A minibinder for a Streptomyces transcriptional activator domain

An arginine stands out on this site, its long side chain lying beside a helical patch of alanine, valine and leucine, with charged residues around the rim. The target is a bacterial transcriptional activator domain-containing protein from Streptomyces, possibly just one domain of it, and the binder has 64 residues.

Target sequence: MLLDDGDLDAAWREAIGRADDRQLQRLADLSRETRLVDALAVYLRLVGQLKEPTGDRVYERMARLLLDARACHRALGTEEEFTACLAALRTELKRRRKLMSILDRHGL

Starting binder: MRKKEREKKERKKKKKVFKIAEKISPETARALVFLFGDGKADFVIFQAAARVLEKLLERERERQ

Predicted complex (target, then binder):
Amino acid sequence: MLLDDGDLDAAWREAIGRADDRQLQRLADLSRETRLVDALAVYLRLVGQLKEPTGDRVYERMARLLLDARACHRALGTEEEFTACLAALRTELKRRRKLMSILDRHGL
Amino acid sequence: MRKKEREKKERKKKKKVFKIAEKISPETARALVFLFGDGKADFVIFQAAARVLEKLLERERERQ
Repeated sequence: MLLDDGDLDAAWREAIGRADDRQLQRLADLSRETRLVDALAVYLRLVGQLKEPTGDRVYERMARLLLDARACHRALGTEEEFTACLAALRTELKRRRKLMSILDRHGL
Repeated sequence: MRKKEREKKERKKKKKVFKIAEKISPETARALVFLFGDGKADFVIFQAAARVLEKLLERERERQ
């Protein structure tokens, strides 16, 4: 069933308090043009949840979510804030050499 | 900083940021409370979102 293009607001109202991470990411992906701040907030929340687990798949997912967050920051004109966020994240997680390498490979 | 003092300071910062979000959009404020309102949300990442909201509010004030 196709999502109603004109009712993303209703989808966000239904998601608040109910949606799991997969549903939130799907909603953020659909909202990148019309609810850009909300989409960014979701991407950042999901990045934060990936800070505790380890492993190549987790690191690749974190990198891709960071690319999504960067795109949102660029659209908002807040890329300096993304740069600061990424720098803080790299500093906190600097001992995870594989993560640092994966971020480098994605141009982050 | 002691863990208890840090957590209290973080809660106060979140309350301030949620009030800023409400000035921008009640819907965004509700989303942020859902996404970051529990005590287990990553505070460093929350601060990144907060800086965006502060910048957007500043831009709105400059446009008036």

All structures and outcomes here come from computational prediction, and none has been tested at the bench. The arginine is the target's Arg45, which meets the binder's second helix, while the third helix runs across the target's Leu44 and Cys85. Each round makes one or more swaps in the parent sequence, the best design so far.

1. The first swap is leucine 35 to phenylalanine. The leucine rests on the target's Ala41, Val42 and Arg45 and makes a backbone hydrogen bond to that arginine. The variant is predicted to bind much worse, with no reliable placement on the target. A rigid ring may fit poorly where the branched side chain sits.

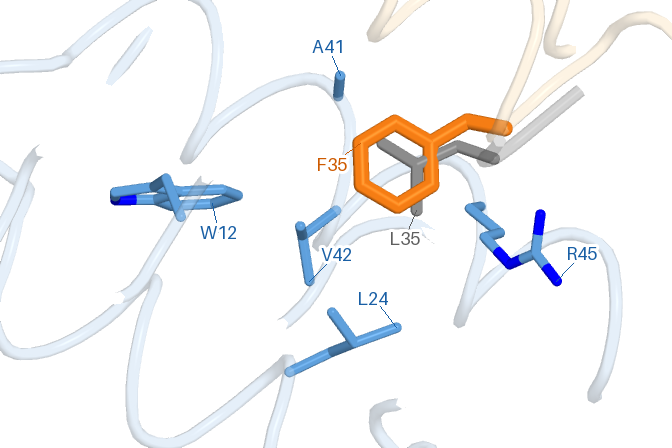
Leucine 35 to phenylalanine near the target's Ala41, Val42 and Arg45, with the old side chain gray, the new one orange and target residues blue. Dashes in these pictures mark polar contacts in a single prediction; the text counts only contacts that most of the models share.

2. This round changes aspartate 42 to glycine, valine 44 to isoleucine and alanine 49 to glutamate. The aspartate forms a salt bridge with the target's Lys51, the valine grazes Lys51, Ala88 and Glu92, and the alanine brushes Leu44. The predicted effect is strongly negative, and the binding mode becomes uncertain. Losing the salt bridge or putting a charge beside a leucine could each be responsible.

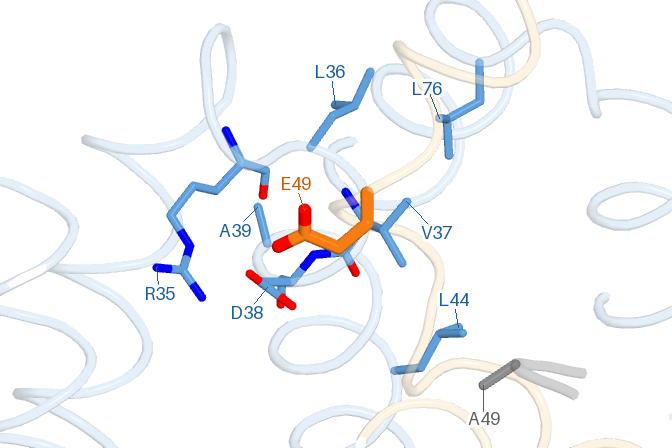
Alanine 49 to glutamate, overlaid on the parent's pose, near the target's Val37, Asp38 and Leu44.

3. Next comes threonine 28 to leucine, at a residue that hydrogen bonds to the target's Asp38. The swap is expected to hurt badly, and no convincing complex emerges. Leucine probably brings too much nonpolar bulk to the carboxylate, with no hydroxyl to offer it.

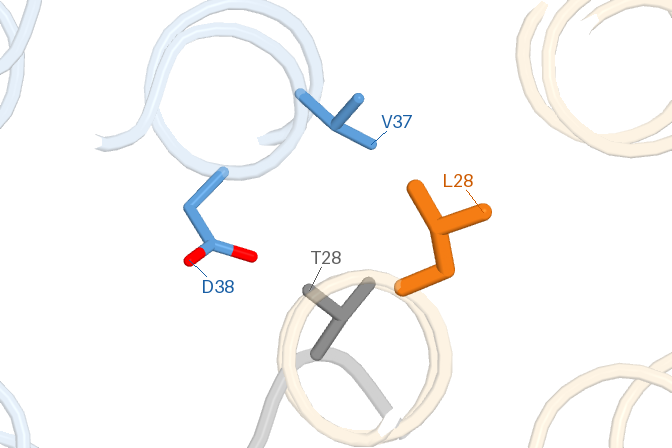
Threonine 28 to leucine, superimposed on the parent's pose, beside the target's Val37 and Asp38.

4. Threonine 28 to serine and alanine 29 to serine accompany leucine 35 to phenylalanine. The threonine bonds to the target's Asp38, the alanine has no steady partner, and the leucine covers Ala41, Val42 and Arg45. Predicted binding is much worse. The binder's Ser28 only skims Val37 and Asp38. Its Phe35 keeps the leucine's packing partners and adds Leu24, but its Phe36 loses Ala41. Given round 1, the new ring is the likeliest culprit.

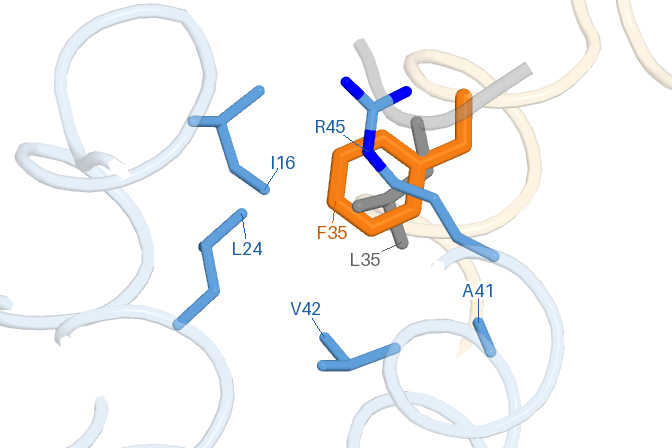
Leucine 35 to phenylalanine among the target's Leu24, Ala41, Val42 and Arg45.

5. Here the swaps are serine 25 to leucine, alanine 29 to serine and phenylalanine 34 to glutamate. Only the phenylalanine has steady contacts, with the target's Ile16, Gly17 and Leu24. The predicted effect is strongly positive, and this becomes the parent sequence. The binder's Glu34 packs against Ile16 alone, Ser29 lightly touches Val37 and Asp38, and Leu25 makes no lasting contact. The binder's Thr28 gives up its bond to Asp38, while Ala31 gains packing and a backbone hydrogen bond there, and Leu32 gains Val37. The helix seems to settle differently, though no single swap can take the credit.

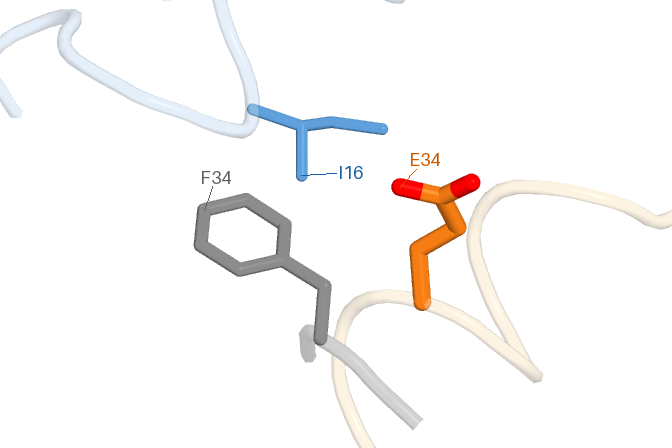
Phenylalanine 34 to glutamate beside the target's Ile16, with the old binder laid onto the new pose.

6. The round combines leucine 35 to valine, phenylalanine 36 to tyrosine and leucine 56 to arginine. Leucine 35 now lies on the target's Ile16, Ala41, Val42 and Arg45, the phenylalanine on Ala41, Leu44 and Arg45, and leucine 56 on Val37. Together the swaps are expected to hurt greatly, leaving no dependable pose. Shortening one nonpolar contact and making the others more polar may weaken the whole patch.

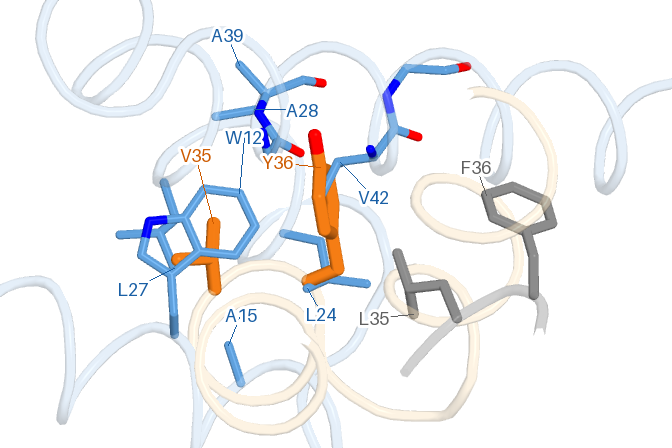
Phenylalanine 36 to tyrosine and leucine 35 to valine, placed on the parent's pose, near the target's Leu24, Asp38 and Val42.

7. Glutamate 27 to aspartate comes with alanine 48 to isoleucine and arginine 51 to asparagine. The glutamate sits near the target's like-charged Asp9, the alanine packs against Leu44 and Cys85, and the arginine grazes Glu81 and Ala84. This design is predicted to bind worse. The binder's Asp27 brushes Arg35 and Asp38, and Asn51 brushes Glu81. Its Ile48 contacts Glu81, Ala84 and Cys85 but not Leu44, and its Val52 trades Leu40 for Glu81. Extra bulk may push the third helix off those leucines.

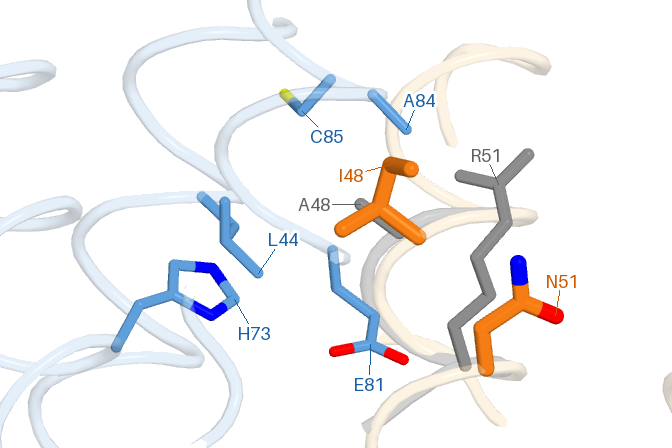
Alanine 48 to isoleucine and arginine 51 to asparagine near the target's Leu44, Glu81, Ala84 and Cys85.

8. The lone swap is isoleucine 45 to glutamine. The isoleucine nestles among the target's Leu44, Val47, Gly48 and Leu89. The predicted effect is sharply negative, and the binder's placement becomes unreliable. An amide would probably shed water here without finding good hydrogen bonding partners.

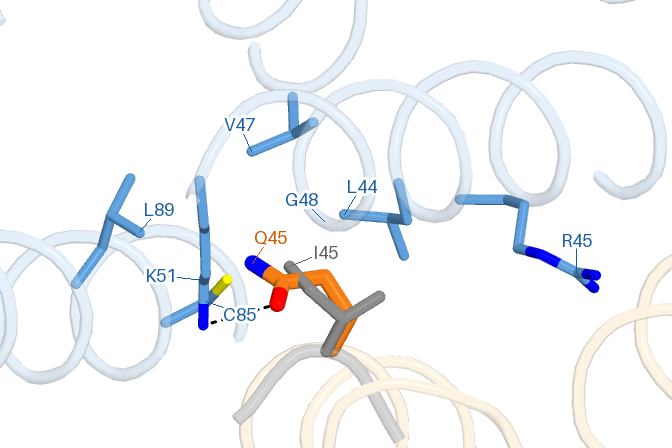
Isoleucine 45 to glutamine among the target's Leu44, Val47, Gly48 and Leu89.

9. This round makes arginine 30 to valine, arginine 51 to leucine and arginine 59 to glycine. The first pairs with the target's Asp9 while lying near Arg13, the second skims Glu81 and Ala84, and the third hydrogen bonds to the backbone of Leu76 and Gly77. Much worse binding is predicted, without a credible pose. Lost polar anchors could explain it, as could lost positive charge against an acidic rim.

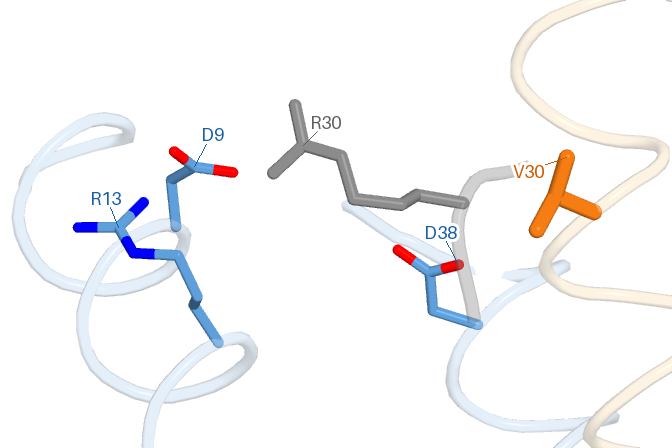
Arginine 30 to valine, overlaid on the parent's pose, near the target's Asp9, Arg13 and Asp38.

10. Now the swap is phenylalanine 36 to aspartate, where the ring lies against the target's Ala41, Leu44 and Arg45. It is expected to hurt severely, and the complex is no longer well defined. Although aspartate could in principle pair with the arginine, the ring's broad nonpolar face appears to matter more.

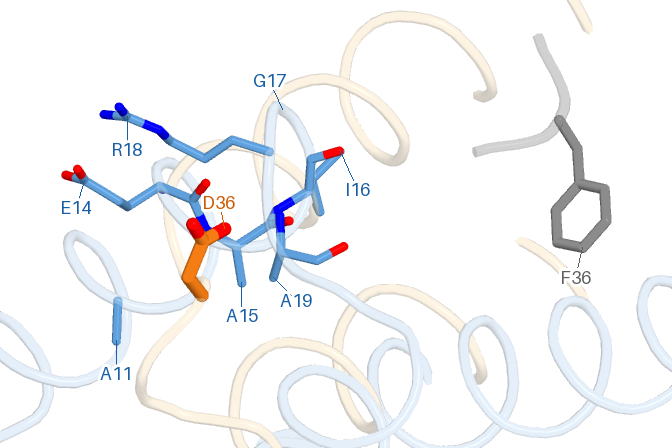
Phenylalanine 36 to aspartate, superimposed on the parent's pose, with the target's Ala15, Ile16 and Arg18.

11. Alanine 49 to leucine alters a residue that only just reaches the target's Leu44. The variant is predicted to bind far worse. The leucine does pack against Leu40 and Ala41, but the binder's Ala31 loses Asp38 and its Leu32 loses Val37, while Thr28 bonds to Asp38 again. The larger side chain seems to wedge the second helix out of the seating gained in round 5.

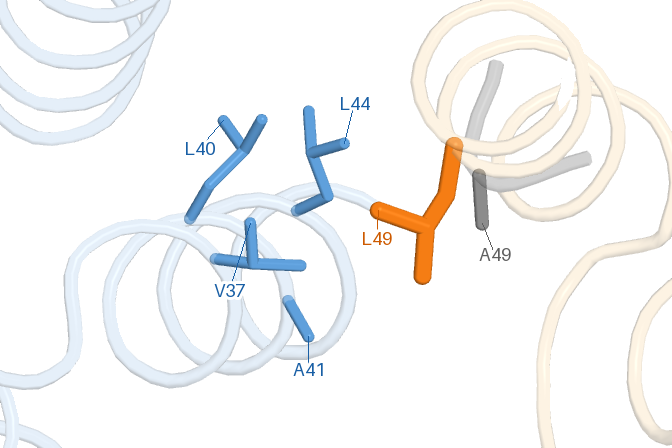
Alanine 49 to leucine beside the target's Val37, Leu40, Ala41 and Leu44.

12. The swaps are glutamate 34 to leucine, phenylalanine 36 to tryptophan and isoleucine 45 to threonine. The glutamate touches the target's Ile16, the ring covers Ala41, Leu44 and Arg45, and the isoleucine meets Leu44, Val47, Gly48 and Leu89. The predicted effect is heavily negative. The binder's Leu34 keeps Ile16, and its Thr45 hydrogen bonds to the backbone of Leu44 but loses Gly48. Its Trp36 loses Ala41, and its Leu32 leaves both Val37 and Ala41. The new bond apparently cannot make up for looser packing.

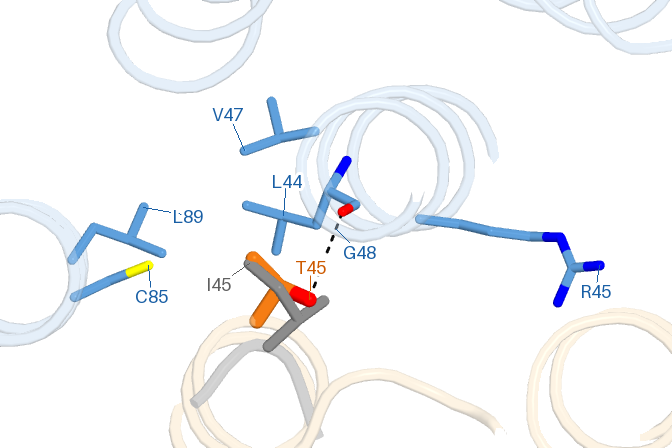
Isoleucine 45 to threonine among the target's Leu44, Val47, Gly48 and Leu89.

13. Leucine 35 to aspartate joins valine 44 to isoleucine and alanine 49 to proline. The leucine contacts the target's Ile16, Ala41, Val42 and Arg45, the valine rests on Ala88 and Leu89, and the alanine grazes Leu44. The set is expected to hurt considerably, and no trustworthy pose remains. A buried charge and a proline within a helix are both plausible causes.

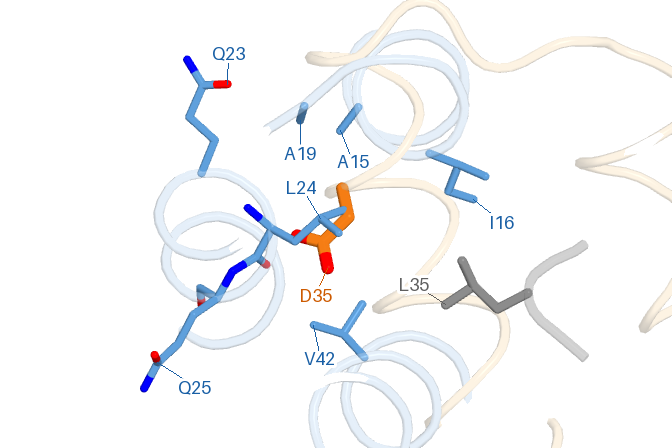
Leucine 35 to aspartate, placed on the parent's pose, near the target's Ile16, Leu24 and Val42.

14. This variant has serine 29 to alanine, alanine 31 to leucine and leucine 32 to phenylalanine. The serine brushes the target's Val37 and Asp38, the alanine packs on Trp12 and Asp38 with a backbone bond to the latter, and the leucine covers Val37 and Ala41. Binding is predicted to be worse. The binder's Ala29 loses touch, Phe32 keeps the same partners, and Leu31 adds Ile16 but drops the hydrogen bond. Its Ile45 also loses Leu44 and Val47, suggesting that bulk on one helix lifts the other.

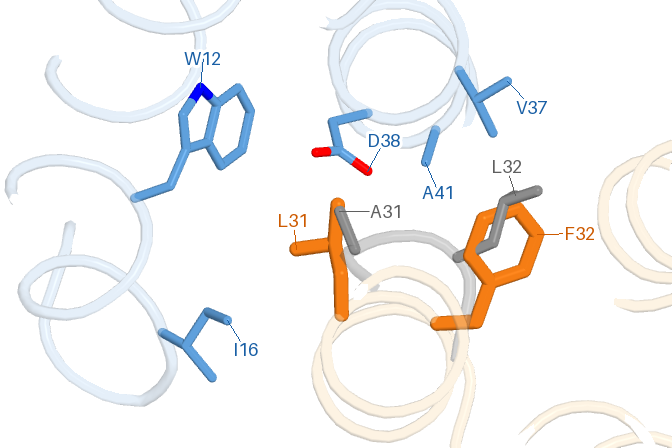
Alanine 31 to leucine and leucine 32 to phenylalanine against the target's Trp12, Ile16, Val37, Asp38 and Ala41.

15. Here we have leucine 35 to phenylalanine, phenylalanine 36 to glutamine and aspartate 42 to glutamate. The first two residues share the target's Ala41 and Arg45, and the aspartate pairs with Lys51, close to Glu92. The predicted effect is strongly negative, with the docking left uncertain. Phenylalanine 35 alone was enough for that in round 1, so we learn little about its companions.

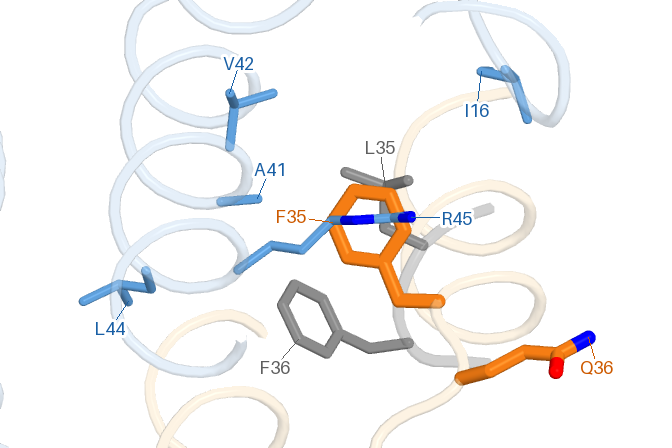
Leucine 35 to phenylalanine and phenylalanine 36 to glutamine near the target's Ala41, Val42, Leu44 and Arg45.

16. The swap is threonine 28 to serine, at a residue that now merely grazes the target's Val37. It is expected to help, and it is carried forward. The serine lightly touches Val37 and Asp38, too small a change in contacts to explain the gain. A smaller polar residue may simply fit more easily, consistent with leucine's poor showing in round 3.

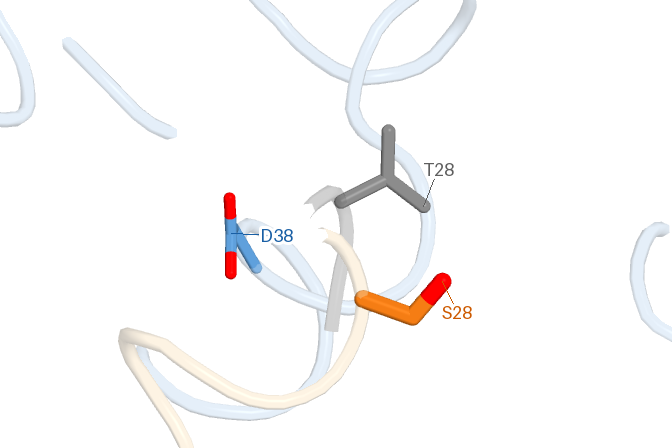
Threonine 28 to serine beside the target's Asp38.

The best design comes from round 16 and carries serine 25 to leucine, threonine 28 to serine, alanine 29 to serine and phenylalanine 34 to glutamate. It is predicted to bind much better than the starting binder, with a confidently modelled interface.

Final binder: MRKKEREKKERKKKKKVFKIAEKILPESSRALVELFGDGKADFVIFQAAARVLEKLLERERERQ

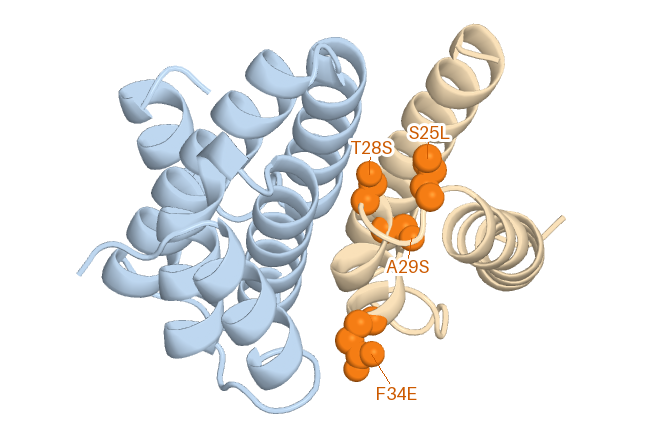
The final complex, with the target pale blue, the binder pale orange and side chains that differ from the start shown as orange spheres.

For this target, the predictions favor a closely fitted nonpolar core. The binder's Leu35 and Phe36 cover the target's Ala41 and Arg45, and its Ile45 sits among Leu44, Val47, Gly48 and Leu89, supported by the binder's Leu32, Val44, Val52 and Leu56. Small residues are favored where the helices come close: serine at binder position 28 and alanine at 49, and probably alanine at 31 and 48 too.

At the rim, the best design pairs its Asp42 with the target's Lys51, its Lys55 with Glu81, and its Arg59 with the backbone of Leu76 and Gly77, while its Ala31 backbone bonds to Asp38. None of these was changed alone, nor was the glutamate it carries at 34. The predictions argue against a ring at binder position 35, polar replacements at 36 or 45, and added bulk at 28 or 49, even when a larger side chain makes new contacts.